# Nanobody mutations at the interface with a Sphingomonas GFA family protein

The target is a GFA family protein from Sphingomonas.

Target sequence: MTGGSCHCGTVRFTVPAPPVEVTECHCSICTKLGSLCCYYPPDQFAITQGEAELSIYQWGDRLLDFRFCSRCSAMIGWRIHPGLEEECYPGRVGAKVGVNARLIDGIDARTLPRRVIDGPPD

Starting nanobody, numbered sequentially along the chain: EVQLLESGGGLVQPGGSLRLSCAASGRTSRIHYIGWFRQAPGKGREFVATINWKGGSTYYGDSVKGRFTISRDNSKNTAYLQMNSLRAEDTAVYYCAARFIGFLDPDDPDNYSYWGQGTQVTVSS

The predicted pose of the binder on its target:
């Protein structure tokens, strides 16, 4: 298990292992966030502290909740908005959450192999 | 939900060309990627190509780069795979796939939620 947190420590989470690569999304949201994304199955990502202190942001098609620490504004990751999972992943096969790898303990996400994607258009 | 229908497969000689089509219907406004994967007998699904349905960026597997071109016709909700300089190792069932989430890596088949039935491409003399 590998931990991660926002900057102020209010929100903490766990993942099974650190990522071996990150994805840089060039959509307007991720460009402004500066996030480096990695992915985990939803049942292998857990908020271990501060879940009630998360703020949610949605944009565009509103399929995803972007989740932030409400105190320090660090972007934790994204998830499929509750109730939309079956539409996005019929039978829940292959479902993912996005995690901001910059927040994962023990790694420097900037040094990992990086893939670039466009993401949703404006 | 989305339905995908492939067409254009067939038998072709080495060095030849084929064009595959993938017609999408249903909730096509939610699609962020339509791509192609292929599966030879006894093998897993191999990434071939994908196109960002809204932004137009393309991604190709190493084994097909320079020979295959993916494109989209927005007016027909159809993606195309132009396959040139075909080789025996390109023989496979080709599957069209679509997904709604735009923030995931484009080449992982687990990130695609909707799949067509497949069309056979056979390259032999």
């Amino acid at each position: 298990m590998t931990g991660g947190s926002c900057h102020c420590g209010t929100v903490r989470f766990t993942v099974p292992a650190p990522p071996v690569e990150v994805t840089e999304c060039h959509c307007s949201i991720c460009t402004k966030l500066g996030s480096l994304c990695c992915y985990y199955p939803p049942d292998q990502f857990a908020i271990t502290q501060g879940e009630a202190e998360l703020s949610i942001y949605q944009w565009g098609d509103r399929l995803l909740d972007f989740r932030f620490c409400s105190r320090c504004s660090a972007m934790i990751g994204w998830r499929i908005h509750p109730g939309l999972e079956e539409e996005c992943y019929p039978g829940r096969v292959g479902a993912k959450v996005g995690v901001n790898a910059r927040l994962i303990d023990g790694i420097d996400a900037r040094t990992l192999p990086r893939r670039v994607i466009d993401g949703p258009p404006d | 939900e989305v339905q995908l229908l492939e067409s254009g497969g067939g038998l072709v000689q080495p060095g030849g060309s084929l064009r595959l089509s993938c017609a999408a219907s249903g909730r096509t406004s939610r699609i962020h990627y339509i791509g192609w994967f292929r599966q030879a007998p006894g093998k897993g699904r191999e990434f071939v190509a994908t196109i960002n349905w809204k932004g137009g960026s393309t991604y190709y597997g190493d084994s097909v780069k320079g020979r295959f071109t993916i494109s989209r016709d927005n007016s027909k909700n159809t993606a195309y795979l132009q396959m040139n300089s075909l080789r025996a190792e390109d023989t496979a069932v080709y599957y069209c796939a679509a997904r709604f989430i735009g923030f995931l890596d484009p080449d992982d088949p687990d990130n695609y939620s909707y799949w067509g039935q497949g069309t056979q491409v056979t390259v032999s003399s």

All structures and effects described here come from a prediction model, and real binding may differ.

## CDR3 and the surface around target Trp78

Tyr59Leu + Gly102Pro leaves predicted affinity essentially unchanged. In CDR2, Tyr59 only grazes the target, and leucine makes no lasting contact. In CDR3, proline rests against target Pro120, which glycine merely brushes, and binder Ile101 reaches target Ile80. The starting design remains the parent sequence.

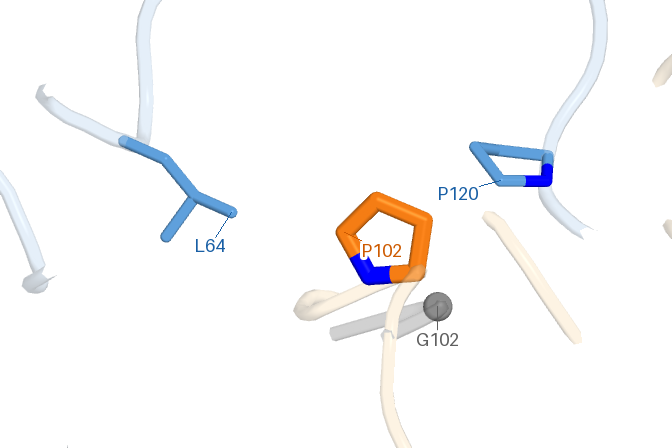
Gly102Pro near target Leu64 and Pro120, with the old side chain gray, the new one orange and target residues blue. Dashes in these pictures mark polar contacts in a single prediction; the text follows the consensus of the predictions, so the two can differ.

Leu104Gln + Asp108Glu + Tyr114Asp is predicted to diminish binding sharply and is discarded. The model cannot place this mutant reliably, so its contacts are unknown. In the parent, Leu104 lies against target Tyr39, Trp78 and Lys96, Tyr114 meets target Pro90 and the Glu87 backbone, and Asp108 contributes little contact. Replacing large nonpolar surfaces with polar groups is a plausible cause.

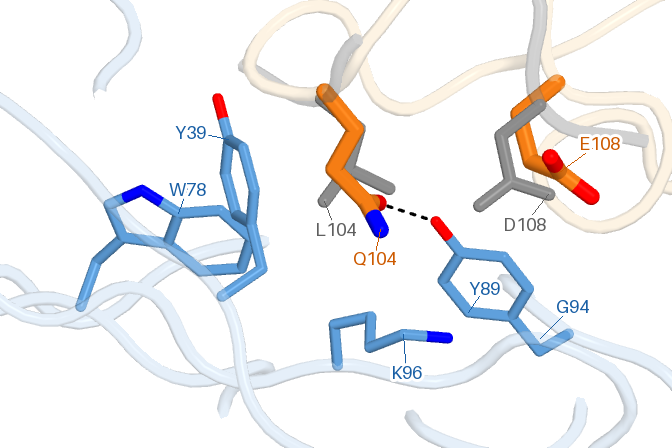
Leu104Gln and Asp108Glu with target Tyr39, Trp78, Tyr89, Gly94 and Lys96.

With Phe103His + Asp105Pro, computed binding goes up, and this mutant becomes the parent sequence. Histidine keeps the backbone hydrogen bond to target Tyr39 and the packing against Leu64, Phe66 and Trp78, but loses Cys25 and Cys30. Proline exchanges polar bonds to target Thr23 and Arg115 for contact with Tyr39. It also removes a negative charge near target Glu21, which may relieve repulsion.

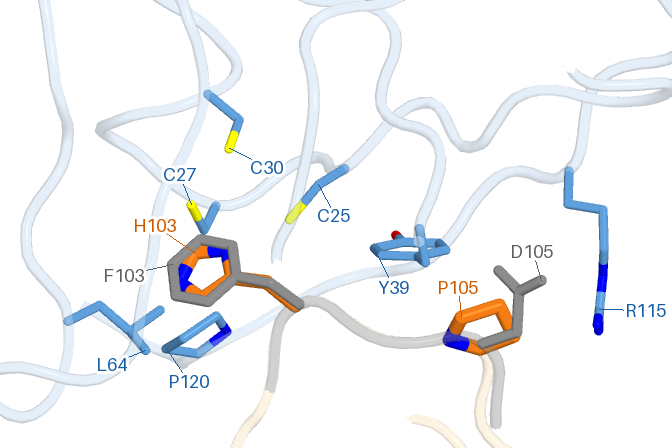
Phe103His and Asp105Pro with target Cys25, Cys27, Cys30, Tyr39, Leu64, Arg115 and Pro120.

## CDR1 and CDR3 around target Glu87

Arg30Lys + Phe100Ser is expected to hurt and is dropped. In CDR1, lysine preserves the salt bridge to target Glu87 but loses Leu63. Serine is too small to cover target Glu87 and Cys88 as phenylalanine does, so reduced packing may account for the decline.

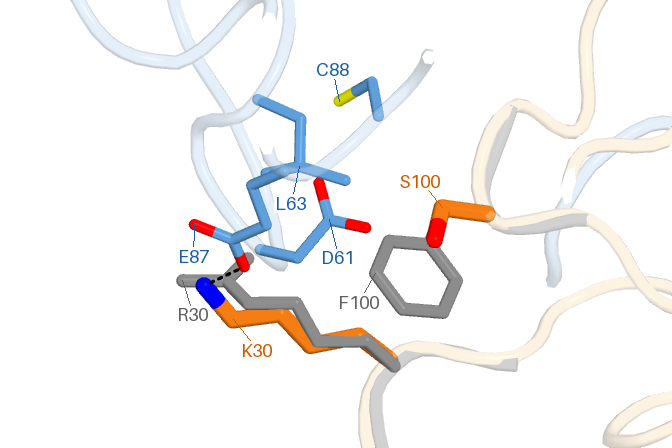
Arg30Lys and Phe100Ser beside target Asp61, Leu63, Glu87 and Cys88.

Arg30Lys + Pro105His + Asp110Ser makes little difference to computed binding, and the parent stands. This time lysine loses the salt bridge to target Glu87. Histidine keeps the contact with target Tyr39, adds Arg115 and hydrogen-bonds to Thr23, while serine bonds to target Lys96. These gains and losses may cancel.

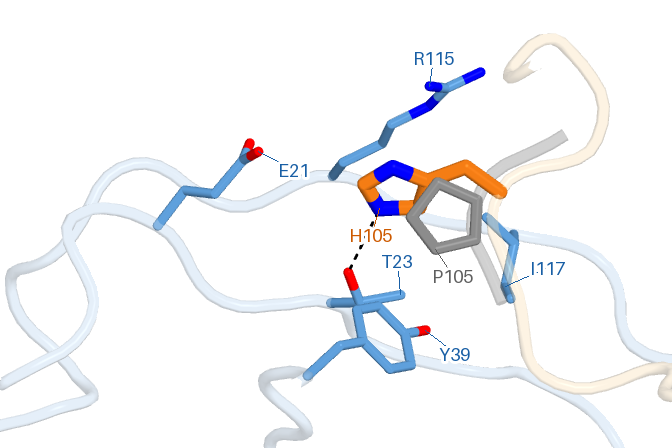
Pro105His among target Glu21, Thr23, Tyr39, Arg115 and Ile117.

Predicted affinity also holds steady with His32Asn + Phe100Trp, which is not adopted. Asparagine touches target Pro120 as histidine does, and the larger tryptophan ring extends to target Leu63. Binder Arg30, however, loses its salt bridge to target Glu87, possibly offsetting the extra packing.

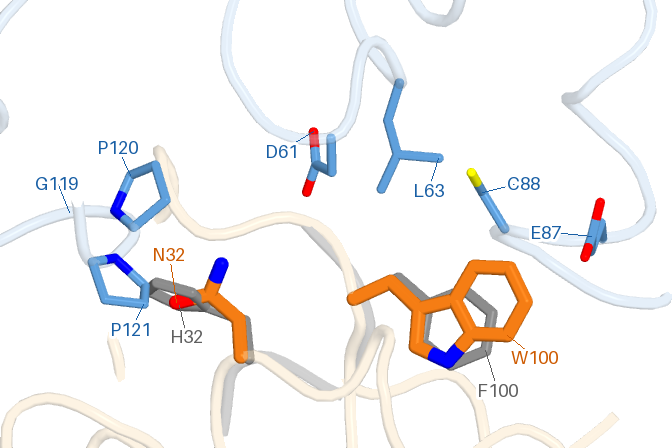
Phe100Trp and His32Asn with target Asp61, Leu63, Glu87, Cys88 and Pro120.

## The target loops around Pro90 and Pro120

His32Asn + Gly102Tyr + Asn111Asp is predicted to boost binding and gives the new parent sequence. Asn32 withdraws from target Pro120, while Tyr102 lies against target Cys27, Gly119 and Pro120. Asp111 turns a hydrogen bond to target Lys96 into a salt bridge and also bonds to Tyr89. Binder Asp108 pairs with the same lysine. Better charge matching and added packing could both contribute.

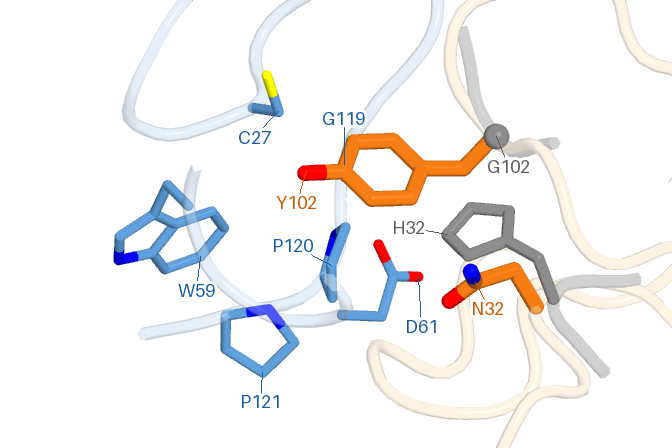
Gly102Tyr and His32Asn near target Cys27, Trp59, Asp61, Gly119 and Pro120.

Computed binding goes down with Ser113Glu + Tyr114Leu, so neither mutation is kept. At this end of CDR3, Ser113 and Tyr114 hydrogen-bond to the backbone of target Cys88 and Glu87, respectively. Glutamate still touches the loop but loses the bond, and leucine disengages. The exposed target backbone appears to suit the original hydroxyl-bearing residues.

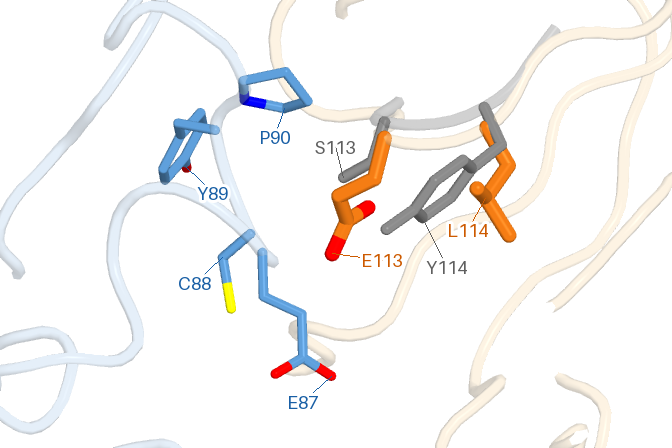
Ser113Glu and Tyr114Leu beside target Glu87, Cys88, Tyr89 and Pro90.

Lys54Arg + Tyr102Gly has about the same predicted affinity as the parent, which is retained. Glycine gives up the ring's packing, but binder His103 regains target Pro120. In CDR2, arginine forms a salt bridge to target Asp61 that lysine lacks. Tyr102 thus seems dispensable, at least alongside Arg54.

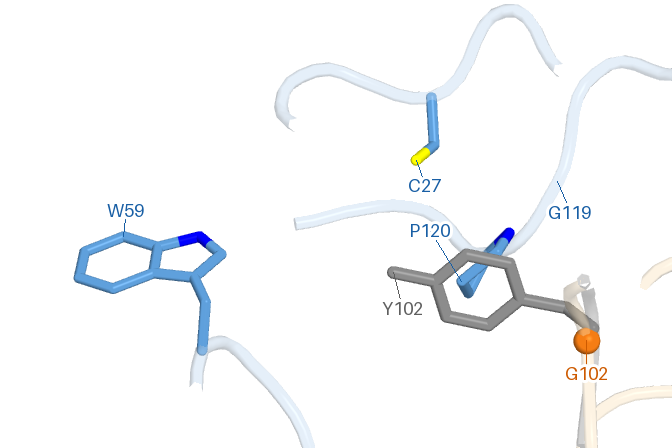
Tyr102Gly near target Cys27, Trp59, Gly119 and Pro120.

## The acidic rim and the Trp78 patch

Predicted affinity is lower for Arg30Leu + Tyr59Phe, and the mutant is set aside. Leucine reaches target Leu63 but cannot form arginine's salt bridge to Glu87. Phenylalanine lacks the hydroxyl that bonds to the target Asp118 backbone. Binder Asp108 also loses target Lys96, so the combined loss of polar contacts is a likely cause.

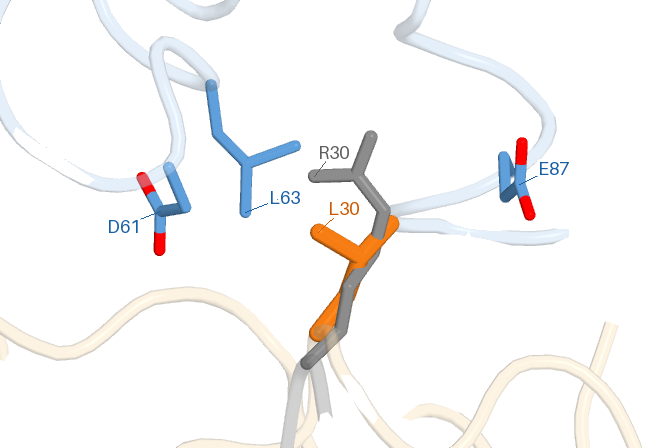
Arg30Leu beside target Asp61, Leu63 and Glu87.

The double reversion Asn32His + His103Phe is expected to hurt and is not carried forward. His32 bonds to target Asp61 and touches Pro120, and Phe103 recovers target Cys25 and Cys30, although binder Ile101 loses target Ile80. These mostly added contacts do not explain the decline.

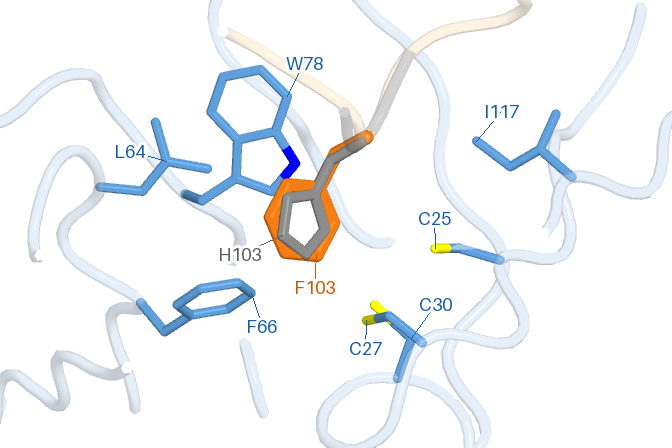
His103Phe among target Cys25, Cys27, Cys30, Leu64, Phe66, Trp78 and Ile117.

Lys54Arg + Phe100Trp + Asp111Asn lowers computed binding and is dropped. Arg54 finds no stable partner here, while tryptophan adds target Leu63 and Cys88. Asparagine keeps only a hydrogen bond to target Lys96, and binder Asp108 loses its salt bridge too. Weaker charge pairing around that lysine may outweigh the added packing.

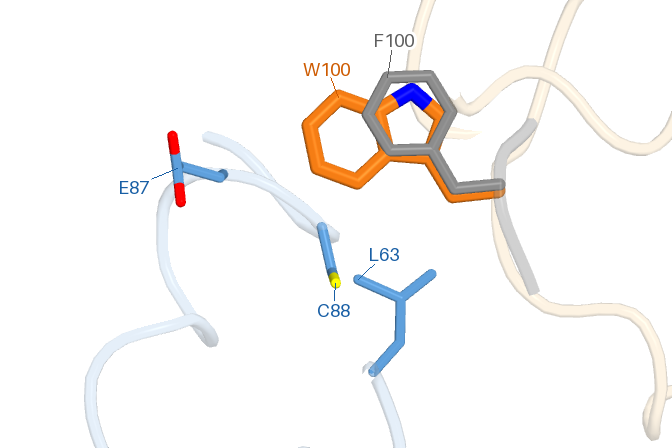
Phe100Trp against target Leu63, Glu87 and Cys88.

## CDR3 around target Lys96 and neighboring contacts

For Leu104Gln + Asp107Tyr + Asp111Lys, predicted affinity is far lower, and the parent stays. Glutamine bonds to target Tyr89 but leaves Trp78. Tyrosine replaces the salt bridge to target Arg115 with a hydrogen bond and packing. Lys111 puts a positive charge beside target Lys96, which loses its acidic partners. Repulsion and poorer hydrophobic contact probably combine; both Gln104 mutants fare badly, though neither isolates that mutation.

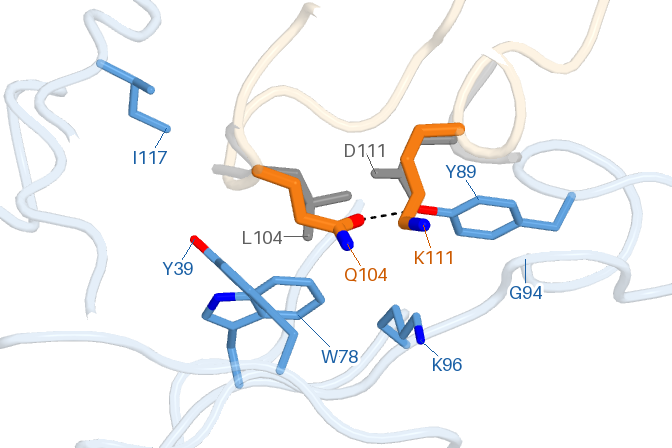
Leu104Gln and Asp111Lys with target Tyr39, Trp78, Tyr89, Lys96 and Ile117.

Leu104Ile + Pro106Tyr is expected to be roughly neutral and is not adopted. Isoleucine maintains contact with target Tyr39 and Trp78 and adds Lys96, consistent with a preference for an aliphatic side chain here. Tyrosine settles against target Ile117, which proline only skims, without evident benefit.

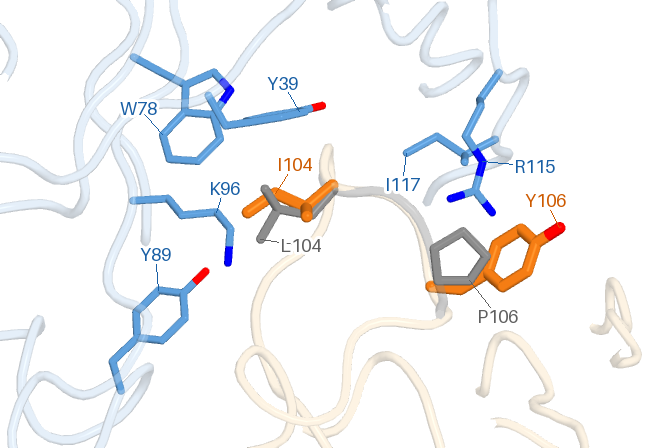
Leu104Ile and Pro106Tyr with target Tyr39, Trp78, Lys96, Arg115 and Ile117.

Arg99Leu + Asp110Glu is expected to help, and the mutant becomes the parent sequence. Neither residue at CDR3 position 99 holds a contact with the target. Glu110 gains a backbone hydrogen bond with target Arg92, and binder Arg30 adds a salt bridge to target Asp61, while some CDR3 packing is lost. The effect may be indirect, through a change in loop shape.

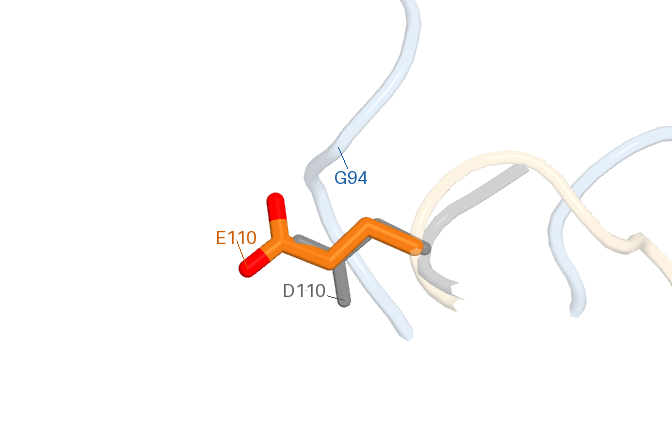
Asp110Glu near target Gly94.

Arg30Tyr + Ser57Ile + Ile101Tyr is predicted to diminish binding and is discarded. Tyr30 gives up the salt bridges to target Asp61 and Glu87, and Ile57 in CDR2 loses serine's hydrogen bond to target Asp118. Tyr101 keeps target Leu64, Trp78 and Ile80 and extends to Tyr89 and Lys96, but binder Asp108 and Glu110 lose their bonds. Extra packing seems a poor substitute for these polar contacts.

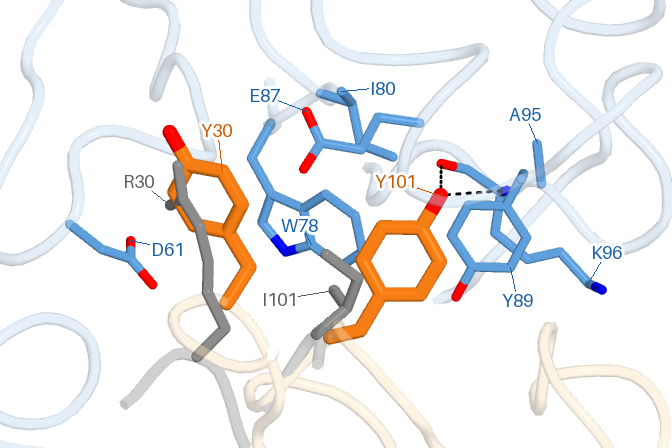
Ile101Tyr and Arg30Tyr with target Asp61, Trp78, Ile80, Glu87, Tyr89 and Lys96.

With Phe100Trp + Asp111Asn, computed binding hardly moves, and the parent is retained. Tryptophan adds target Leu63 and Glu87, while binder Arg30 loses target Asp61. Asparagine again trades the salt bridge to target Lys96 for a hydrogen bond. Binder Asp108 keeps its own bridge this time, which may explain why the pair is tolerated.

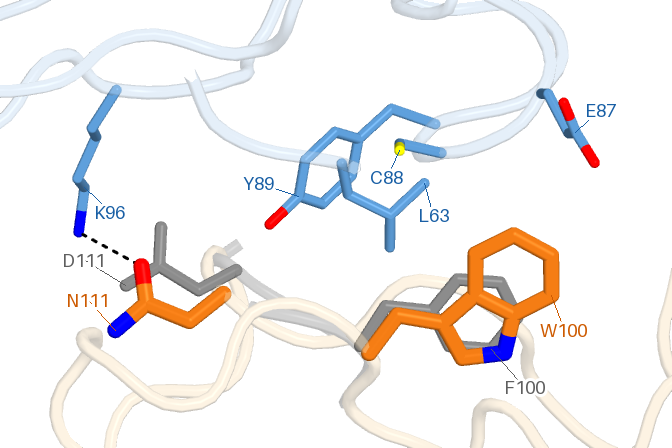
Phe100Trp and Asp111Asn with target Leu63, Glu87, Cys88, Tyr89 and Lys96.

## What the target favors

The best design carries His32Asn + Arg99Leu + Gly102Tyr + Phe103His + Asp105Pro + Asp110Glu + Asn111Asp. Its predicted affinity is far higher than that of the starting nanobody, and its interface is modelled with confidence.

Final sequence: EVQLLESGGGLVQPGGSLRLSCAASGRTSRINYIGWFRQAPGKGREFVATINWKGGSTYYGDSVKGRFTISRDNSKNTAYLQMNSLRAEDTAVYYCAALFIYHLPPDDPEDYSYWGQGTQVTVSS

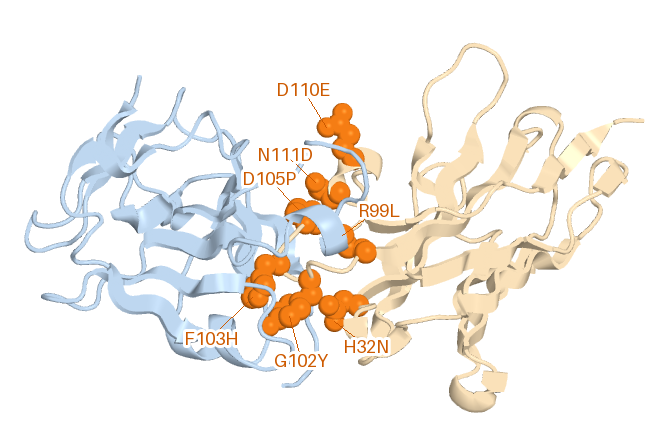
The final complex, with the target pale blue, the binder pale orange and side chains that differ from the start as orange spheres.

CDR3 carries most of the interface. The predictions favor aliphatic residues at binder positions 101 and 104 against the target patch formed by Tyr39, Leu64, Trp78 and Ile80. They favor histidine at 103, an uncharged residue at 105 and an aromatic ring at 100, while positions 102 and 106 appear tolerant.

Around this core, the favored residues match the target's charges: binder Asp108 and Asp111 for target Lys96, binder Asp107 for target Arg115, and binder Arg30 for target Asp61 and Glu87. Binder Ser57 and Tyr59 supply hydrogen bonds to target Asp118, and binder Ser113 and Tyr114 to the target backbone at Cys88 and Glu87. Binder Leu99 and Glu110 are favored as a pair.

The predictions argue against glutamine at 104, a positive charge at 111, a small residue at 100, an uncharged residue at 30 and replacing Tyr114. Because every mutant combines mutations, these single-position preferences are inferences. Added bulk is not expected to help when it comes at the cost of salt bridges and hydrogen bonds.